The target is restriction endonuclease subunit S from bacteria, possibly a single domain of it.

Target sequence: MKNYEPLKKHIRLVDIRNKDLVSTKVLGISIDKSFMPSVANIIGTDLSKYKLISKGKFACNPMHVGRDERLPIALYTEKDPALVSPAYFMFEVIDNSVLLDEYLMMWFRRSEFDRSCWFRTDGSVRGGISWDDICRLEIPIVSIEEQRNIVKSYNIITDRIGLKKQINENLVA

Starting nanobody, numbered sequentially rather than by an antibody scheme: QVQLQESGGGLVQPGGSLRLSCAASGSTISSYSMGWYRQPPGKQREWVATINMGGKTFYADSVKGRFAISRDNAKNTVYLQMNDLKPEDTAVYYCNAISKTSVSWGQGTQVTVSS

A model of the two together, with the target as the first chain:
């Protein structure tokens, strides 16, 4: 039996700011759910007010989900800290003995997750999603060992796709 | 605008020590957060340490307990004391100065840890 639980039980907001000016590397998040260099105009912006993201934190851009029908959301995996907009939600898993970061990120990559987020925006092309609405979304909580097995299977498949792409690029060159 | 010049790099054996210096000119460092970064051979530049305007220090996990960043605002200079050096510490080391809206970089100094 699948045990669906609200995200509220498993994630919490994190508000850590770059007040000590540790980083100037500003990142955005693509609708393909990866971090990218920020496309926003940051000239003259006070970077000390930006959120400081470190390995193991998630961030998402809630502002245009109605327009994009997708939630830009990603897990930060780099060892060096970076910056995301103060307007983003930054959060973490409360207890990694219950929910793995990589398992949660796989759930966020599902099209059904994006459809659920879009539904919460009342279908408006200008609607954002609130933190409370994200927290009401549900995820199947399976045993930690089953989560590890699911993540392992996913990584084997994605590694095979990446290897085939690299081989094809070498054959064309 | 602040200009930065690193010095103190060189060849050292594993377990050895070096002290890097970063001399600033054109502006006082008292209003800047100062940092050290390094670029290992064939890899991207990575953060090493930061010291803010008030003297609070921050370190990457890979160097914590082995490296110490310090600043001397009167001499307009920042230091990186590197102890218990490992071959993985081999890199070009860069100093930077960060204000709320700008960053300046030095030209780098080579550190090589090899037997």
């Amino acid at each position: 039996m699948k045990n669906y639980e609200p995200l509220k039980k498993h994630i919490r907001l994190v508000d850590i700011r770059n007040k000590d000016l540790v980083s100037t590397k500003v990142l955005g998040i693509s609708i393909d759910k990866s971090f990218m260099p920020s496309v926003a105009n940051i000239i003259g912006t006070d970077l000390s007010k930006y959120k400081l993201i470190s390995k193991g934190k998630f961030a998402c851009n809630p502002m245009h989900v109605g327009r994009d029908e997708r939630l830009p959301i990603a897990l930060y995996t780099e060892k060096d800290p970076a910056l995301v907009s103060p307007a983003y939600f930054m959060f973490e898993v409360i207890d990694n003995s219950v929910l793995l970061d990589e398992y949660l990120m796989m759930w966020f990559r599902r099209s059904e997750f994006d459809r659920s987020c879009w539904f919460r925006t009342d279908g408006s092309v200008r609607g954002g999603i609130s933190w409370d609405d994200i927290c009401r979304l549900e995820i199947p909580i399976v045993s930690i060992e089953e989560q590890r097995n699911i993540v392992k299977s996913y990584n084997i498949i994605t590694d095979r796709i990446g290897l085939k792409k690299q081989i094809n690029e070498n054959l064309v060159a | 605008q602040v200009q930065l010049q690193e010095s103190g790099g060189g060849l050292v054996q594993p377990g050895g020590s070096l002290r890097l210096s970063c001399a600033a000119s054109g502006s006082t460092i008292s209003s800047y957060s100062m940092g050290w970064y390094r670029q290992p051979p064939g890899k991207q530049r990575e953060w090493v340490a930061t010291i803010n305007m008030g003297g609070k220090t921050f370190y990457a996990d890979s160097v914590k307990g082995r490296f110490a960043i310090s600043r001397d605002n009167a001499k307009n200079t920042v230091y990186l004391q590197m102890n218990d050096l490992k071959p993985e510490d081999t890199a070009v080391y860069y100093c930077n100065a960060i204000s709320k809206t700008s960053v300046s970089w030095g030209q780098g100094t080579q550190v090589t840890v090899s037997s």

All structures and binding changes here are computed predictions, not measurements.

## Position 98

Is the I98V mutant a poorer binder than the starting design? Yes, it is predicted to be poorer, so the start remains the best design so far. The binder's I98, in CDR3, rests against L21 and T24 in a target loop. Valine is also branched and nonpolar but one carbon shorter, and the model cannot place it reliably. The extra reach of isoleucine probably helps fill this spot.

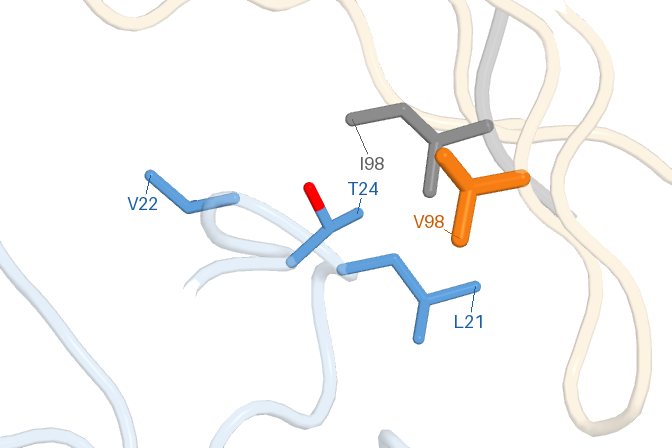
I98V beside target L21, V22 and T24, with the old side chain gray, the new one orange and the target's residues blue. Dashes in these pictures mark polar contacts in a single prediction; the text goes by what most predictions agree on, which may be fewer bonds.

## Positions 29, 98 and 101

How does I29V/I98M/T101D affect the favorability of binding? In the prediction it falls sharply, and the edits are dropped. The binder's I29, in CDR1, has no lasting contact with the target, but in CDR3, I98 meets target L21 and T24 and T101 lies against target G44. None of the replacements has a dependable position. Methionine is more flexible than isoleucine, and aspartate may bring negative charge near target D46, but the blame cannot be divided.

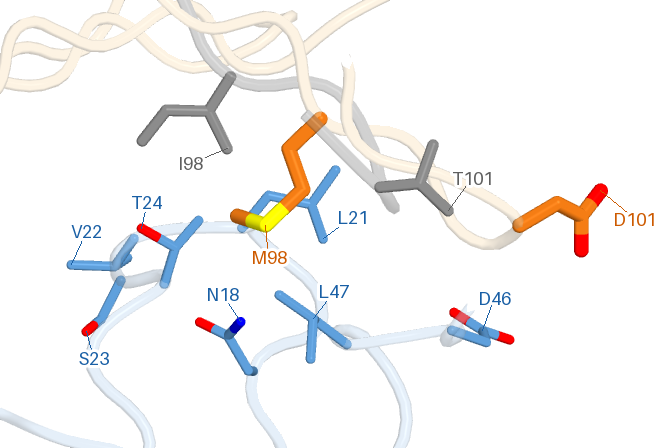
I98M and T101D with target residues including L21, T24, D46 and L47.

## Positions 33, 58 and 100

Does S33I/F58L/K100R bind more tightly or more loosely than the best design so far? Much more loosely, the model predicts. The binder's S33, in CDR1, touches target L21 and hydrogen-bonds to the backbone of D20 and L21. F58, in CDR2, covers target D20 and V22. K100, in CDR3, lies against target D46 and makes a backbone-to-backbone hydrogen bond with L47.

The mutant's arrangement is uncertain. Arginine keeps the positive charge, but isoleucine has no hydroxyl and leucine lacks the broad aromatic face, so either loss could contribute.

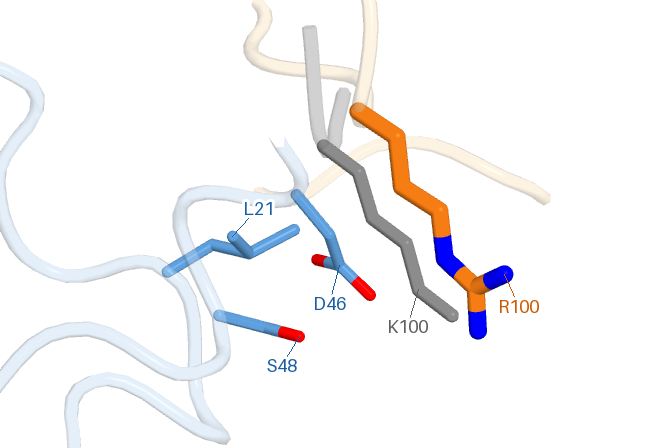
K100R near target L21, D46 and S48, with the mutant laid onto the earlier design's pose.

## Positions 28, 99 and 102

What is the binding outcome of T28S/S99K/S102G? A predicted improvement, and all three edits are carried forward. The binder's positions 28 (CDR1) and 102 (CDR3) make no consistent target contact before or after, and position 99 (CDR3) only grazes target L21 as either serine or lysine. These contacts do not explain the gain. Glycine might let CDR3 bend more easily, or lysine might suit the aspartates in this region of the target, but no edit is isolated here.

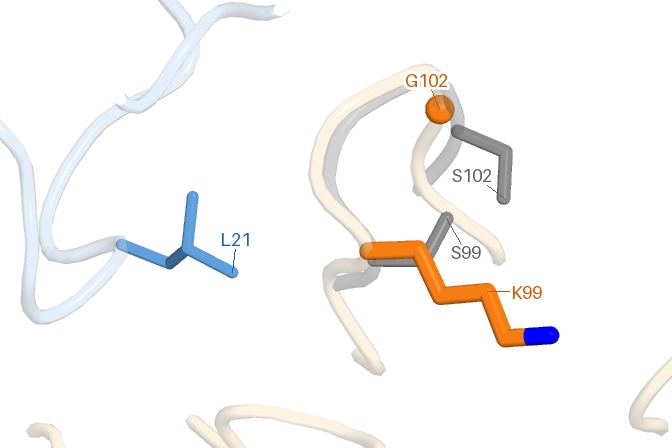
S99K and S102G with target L21.

## Positions 33 and 98

Is S33N/I98V worth pursuing for binding? No, it is expected to bind far worse than the best design so far. The binder's S33 hydrogen-bonds to the backbone of target D20 and L21, and I98 sits against L21 and T24. Neither replacement can be placed with confidence. Asparagine can form hydrogen bonds too, but its larger amide may not fit so close to the target backbone. I98V already scored poorly alone, so asparagine's share is unclear.

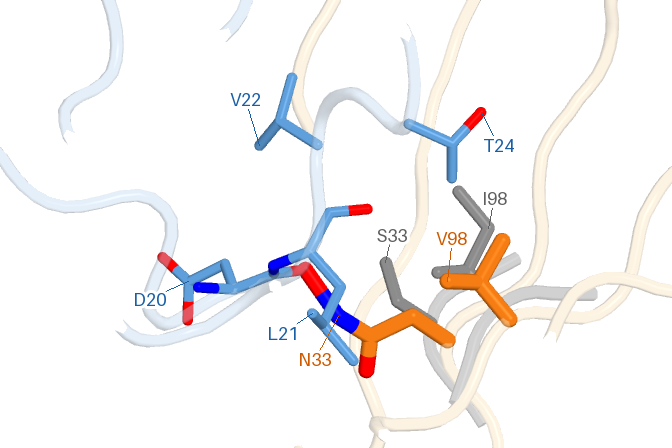
S33N and I98V beside target D20, L21, V22 and T24.

## Position 52

Is N52K a poorer binder than the best design so far? Yes, much poorer by the model's estimate. The binder's N52, in CDR2, touches target D20 and hydrogen-bonds to it. Lysine looks like a natural partner for an aspartate, yet no credible arrangement emerges. It may be too long for such a close contact, and the target's neighboring K19 is also positive. Opposite charges need the right geometry to help.

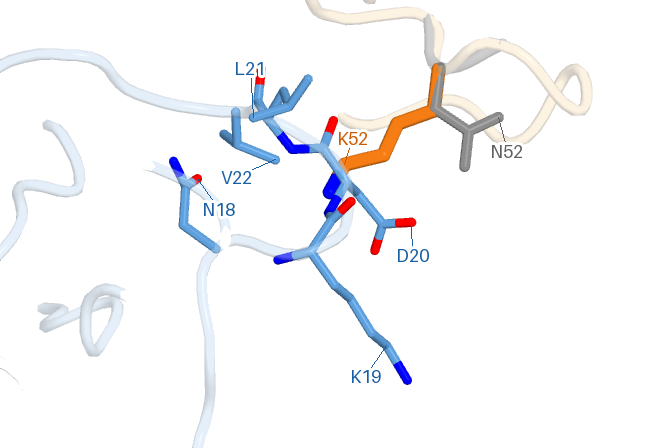
N52K near target K19, D20 and L21, with the mutant overlaid on the earlier design's pose.

## Positions 52, 98 and 101

What does N52L/I98V/T101S do to the favorability of binding? The computed favorability drops steeply. The binder's N52 hydrogen-bonds to target D20, I98 meets L21 and T24, and T101 meets G44, while the placement of all three successors is unresolved. Leucine offers the charged D20 no polar partner, and the other two edits each remove a methyl group from a contacting residue. Any of these could play a part.

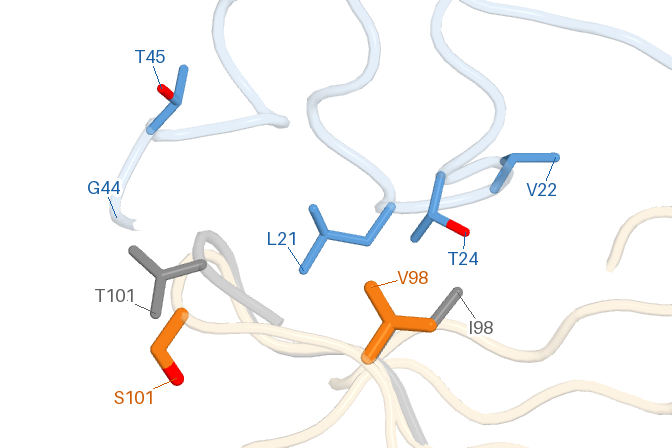
I98V and T101S with target L21, T24, G44 and T45, shown on the earlier design's pose.

## Position 50

Does T50M tighten or loosen binding? It is predicted to loosen it greatly. In the best design so far, the binder's T50, in CDR2, nestles against target V22. Methionine's nonpolar character should suit a valine, but the model finds no convincing fit. The likely trouble is length, since a long side chain in place of a compact one could push the target loop away.

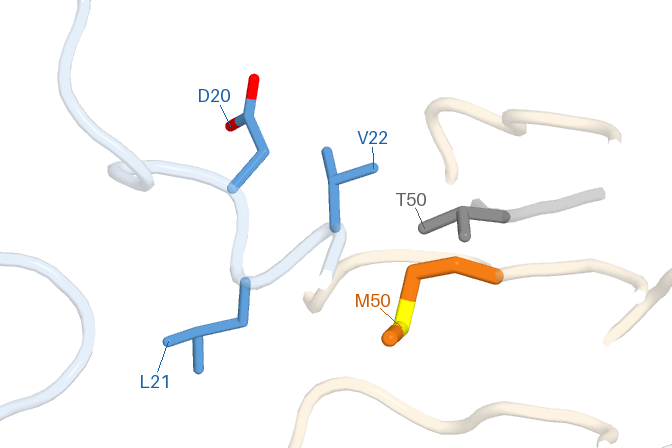
T50M beside target D20, L21 and V22.

## Positions 58 and 98

What happens to binding with F58K/I98Y? A large predicted reduction. The binder's F58 lies over target D20 and V22, and I98 against L21 and T24, but where the new side chains sit is uncertain. Lysine gives up the flat ring that covers V22, and tyrosine is much bulkier than isoleucine. Lost coverage and crowding are both plausible causes.

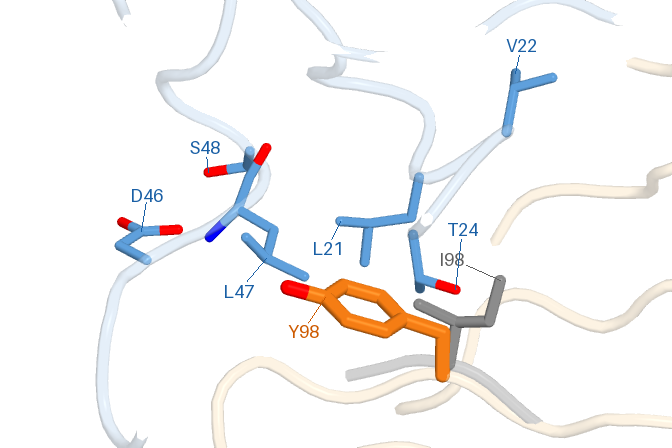
I98Y among target residues including L21, T24, D46 and L47, with the mutant laid onto the earlier design's pose.

## Position 33

Is S33P worth pursuing for binding? No, modelled binding is far worse. The binder's S33 hydrogen-bonds to the backbone of target D20 and L21, and with proline there the model settles on no clear arrangement. Proline has neither a hydroxyl nor a backbone NH to donate, and its ring constrains CDR1. This single edit suggests that serine's hydrogen bonding, the local backbone shape or both are important.

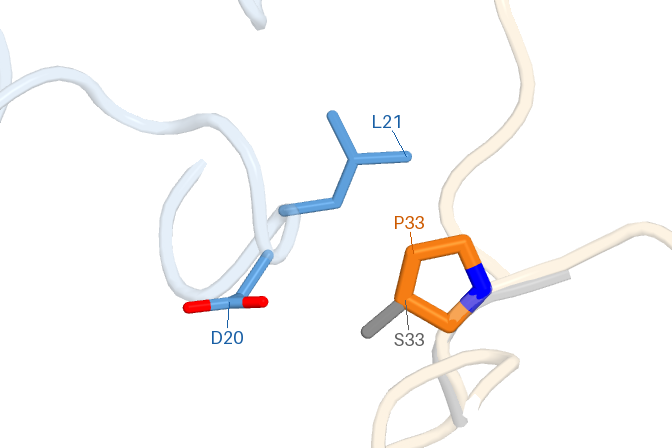
S33P beside target D20 and L21, shown on the earlier design's pose.

## Positions 50, 52 and 98

Is T50I/N52Y/I98Y a poorer binder than the best design so far? Yes, the prediction is much poorer. The binder's T50 touches target V22, N52 hydrogen-bonds to D20, and I98 meets L21 and T24. All three replacements are larger, and none is reliably positioned. Together they probably crowd the same short target loop, though no one edit can be singled out.

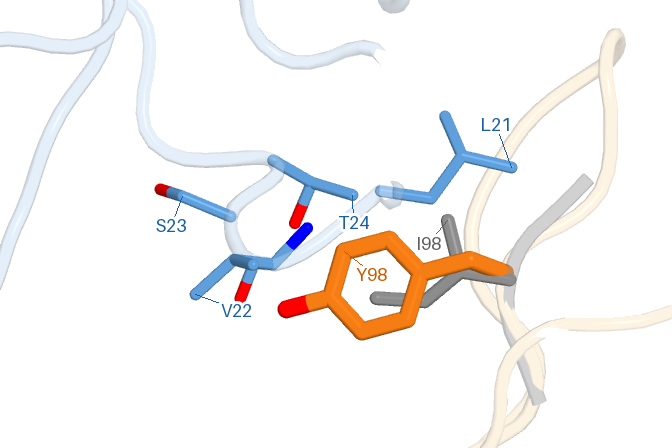
I98Y beside target L21, V22, S23 and T24, with the mutant overlaid on the earlier design's pose.

## Position 103

How does V103Q affect the favorability of binding? It goes up in the model, making this mutant the best design so far. The binder's V103, in CDR3, only brushes target T24. Glutamine reaches further, lies against T24 and hydrogen-bonds to it, as suits an amide beside a polar threonine. Elsewhere, the binder's framework Y37 loses its hydrogen bond to the backbone of target V22, but the new contact apparently outweighs that loss.

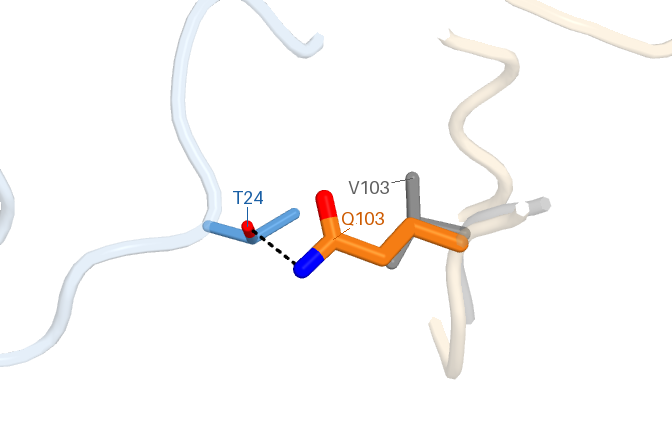
V103Q beside target T24.

## Positions 99 and 103

Does K99S/Q103V bind more tightly or more loosely than the best design so far? Far more loosely, according to the prediction, so K99 and Q103 stay. Both edits restore the binder's starting residues. Valine gives up the hydrogen bond to target T24 and is left with a glancing contact, and the binder's N52 no longer presses against target D20. Position 99 just skims target L21 either way. The result supports the value of Q103, and its size hints that K99 also helps, in a way its contacts do not reveal.

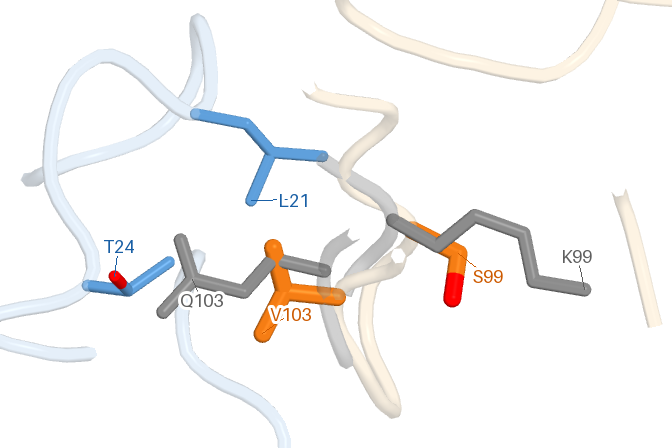
Q103V and K99S with target L21 and T24.

## Positions 98, 100 and 103

What is the binding outcome of I98A/K100R/Q103F? A steep computed decline. In the binder's CDR3, I98 meets target L21 and T24, K100 touches L21 and D46 while pairing its backbone with that of L47, and Q103 hydrogen-bonds to T24. The mutant gives no trustworthy picture of these positions. Alanine probably leaves a gap, and phenylalanine cannot make glutamine's hydrogen bond. Arginine's own effect is unknown, since it again comes with other edits.

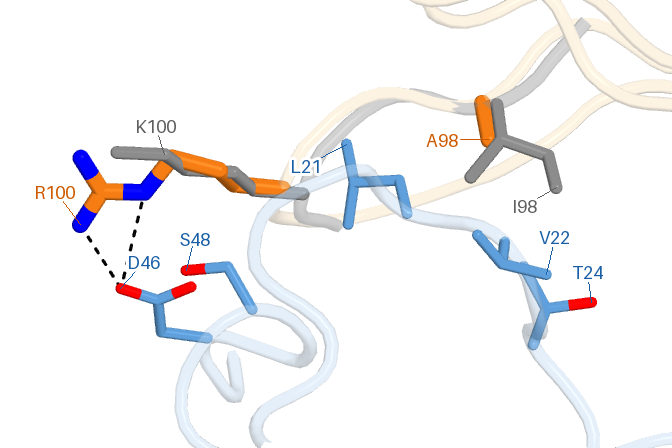
K100R and I98A with target L21, V22, T24, D46 and S48.

## Positions 33, 58 and 98

Is S33D/F58M/I98V worth pursuing for binding? No, it is predicted to bind much worse. The binder's S33, F58 and I98 all grip the target loop from D20 to T24, and the model cannot say where their replacements lie. Aspartate would put negative charge next to target D20, methionine removes the ring over V22, and valine repeats an edit that was unfavorable alone.

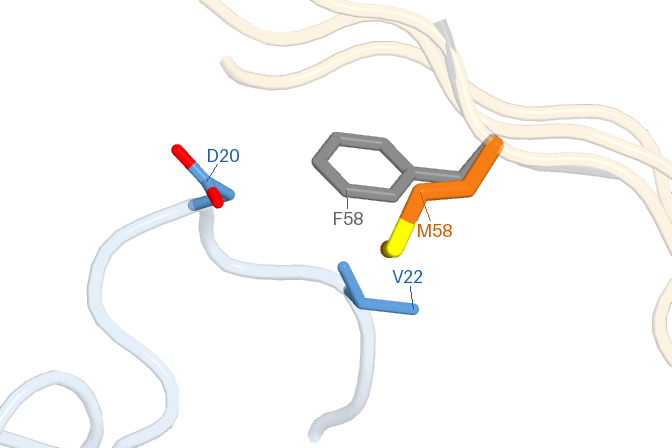
F58M beside target D20 and V22, shown on the earlier design's pose.

## Positions 52 and 54

Is N52S/G54K a poorer binder than the best design so far? No, it is predicted to be a better one, and both CDR2 edits are kept. The binder's S52 still touches target D20 but lacks asparagine's hydrogen bond, so that bond appears dispensable here. Position 54 has no persistent target contact as glycine or lysine. The contacts leave the gain unexplained. The smaller serine may fit more easily, or lysine may attract D20 from a distance, but neither is tested alone.

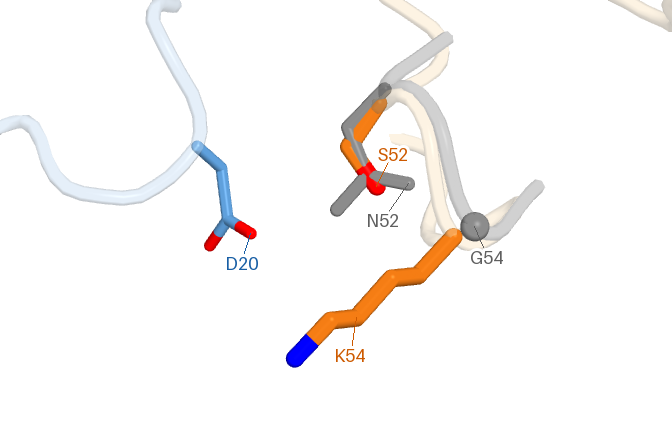
N52S and G54K with target D20.

## Positions 33 and 52

How does S33H/S52D affect the favorability of binding? The model has it falling a long way, and the edits are discarded. The binder's S33 hydrogen-bonds to the backbone of target D20 and L21, and S52 rests against D20. Neither new residue finds a well-defined place. Histidine may be too bulky so near the target backbone, and aspartate would be expected to repel D20.

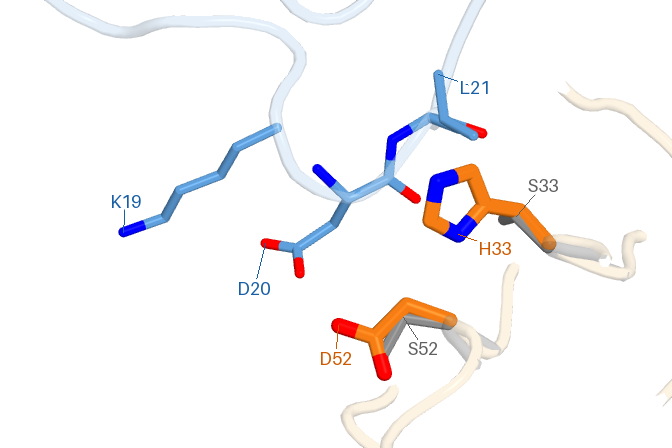
S33H and S52D near target K19, D20 and L21, with the mutant laid onto the earlier design's pose.

## The resulting design

The best design overall is T28S/N52S/G54K/S99K/S102G/V103Q. It is predicted to bind far better than the start, with moderate confidence in the modelled interface.

Final sequence: QVQLQESGGGLVQPGGSLRLSCAASGSSISSYSMGWYRQPPGKQREWVATISMKGKTFYADSVKGRFAISRDNAKNTVYLQMNDLKPEDTAVYYCNAIKKTGQSWGQGTQVTVSS

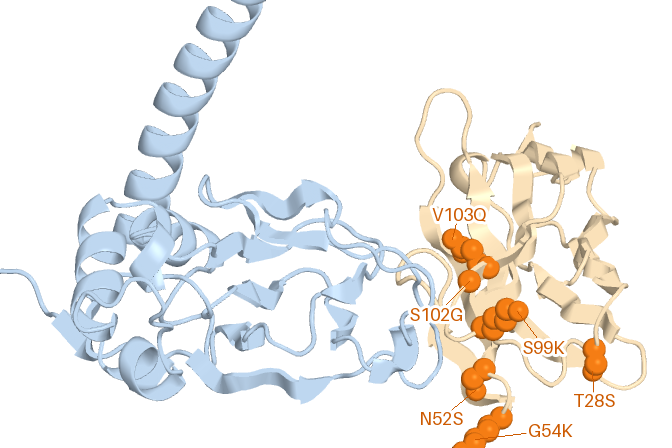
The whole final complex, with the target pale blue, the binder pale orange and side chains that differ from the start as orange spheres.

## What this target wants

The predictions favor a close fit around the target loop containing D20, L21, V22 and T24. On the binder, that means a small hydrogen-bonding serine at 33, isoleucine at 98 against target L21 and T24, and glutamine at 103 to hydrogen-bond with T24. Position 52 does best with a small, neutral, polar side chain beside target D20, and position 50 with compact threonine. The aromatic F58 is worth keeping over target D20 and V22, although it is never changed alone.

The binder's K100 and T101 hold a second patch at target G44, D46 and the helical L47, and they too are changed only alongside other edits. Framework W47, never varied, contacts target V22, D80 and P81 and hydrogen-bonds to D80 through its backbone. Lysines at binder positions 54 and 99 accompany predicted gains, without a contact that accounts for them.

Single edits argue against proline at binder position 33, methionine at 50, lysine at 52 and valine at 98. Combined edits suggest also avoiding bulky side chains at 33, 52 and 98, and negative charge facing target D20 or D46.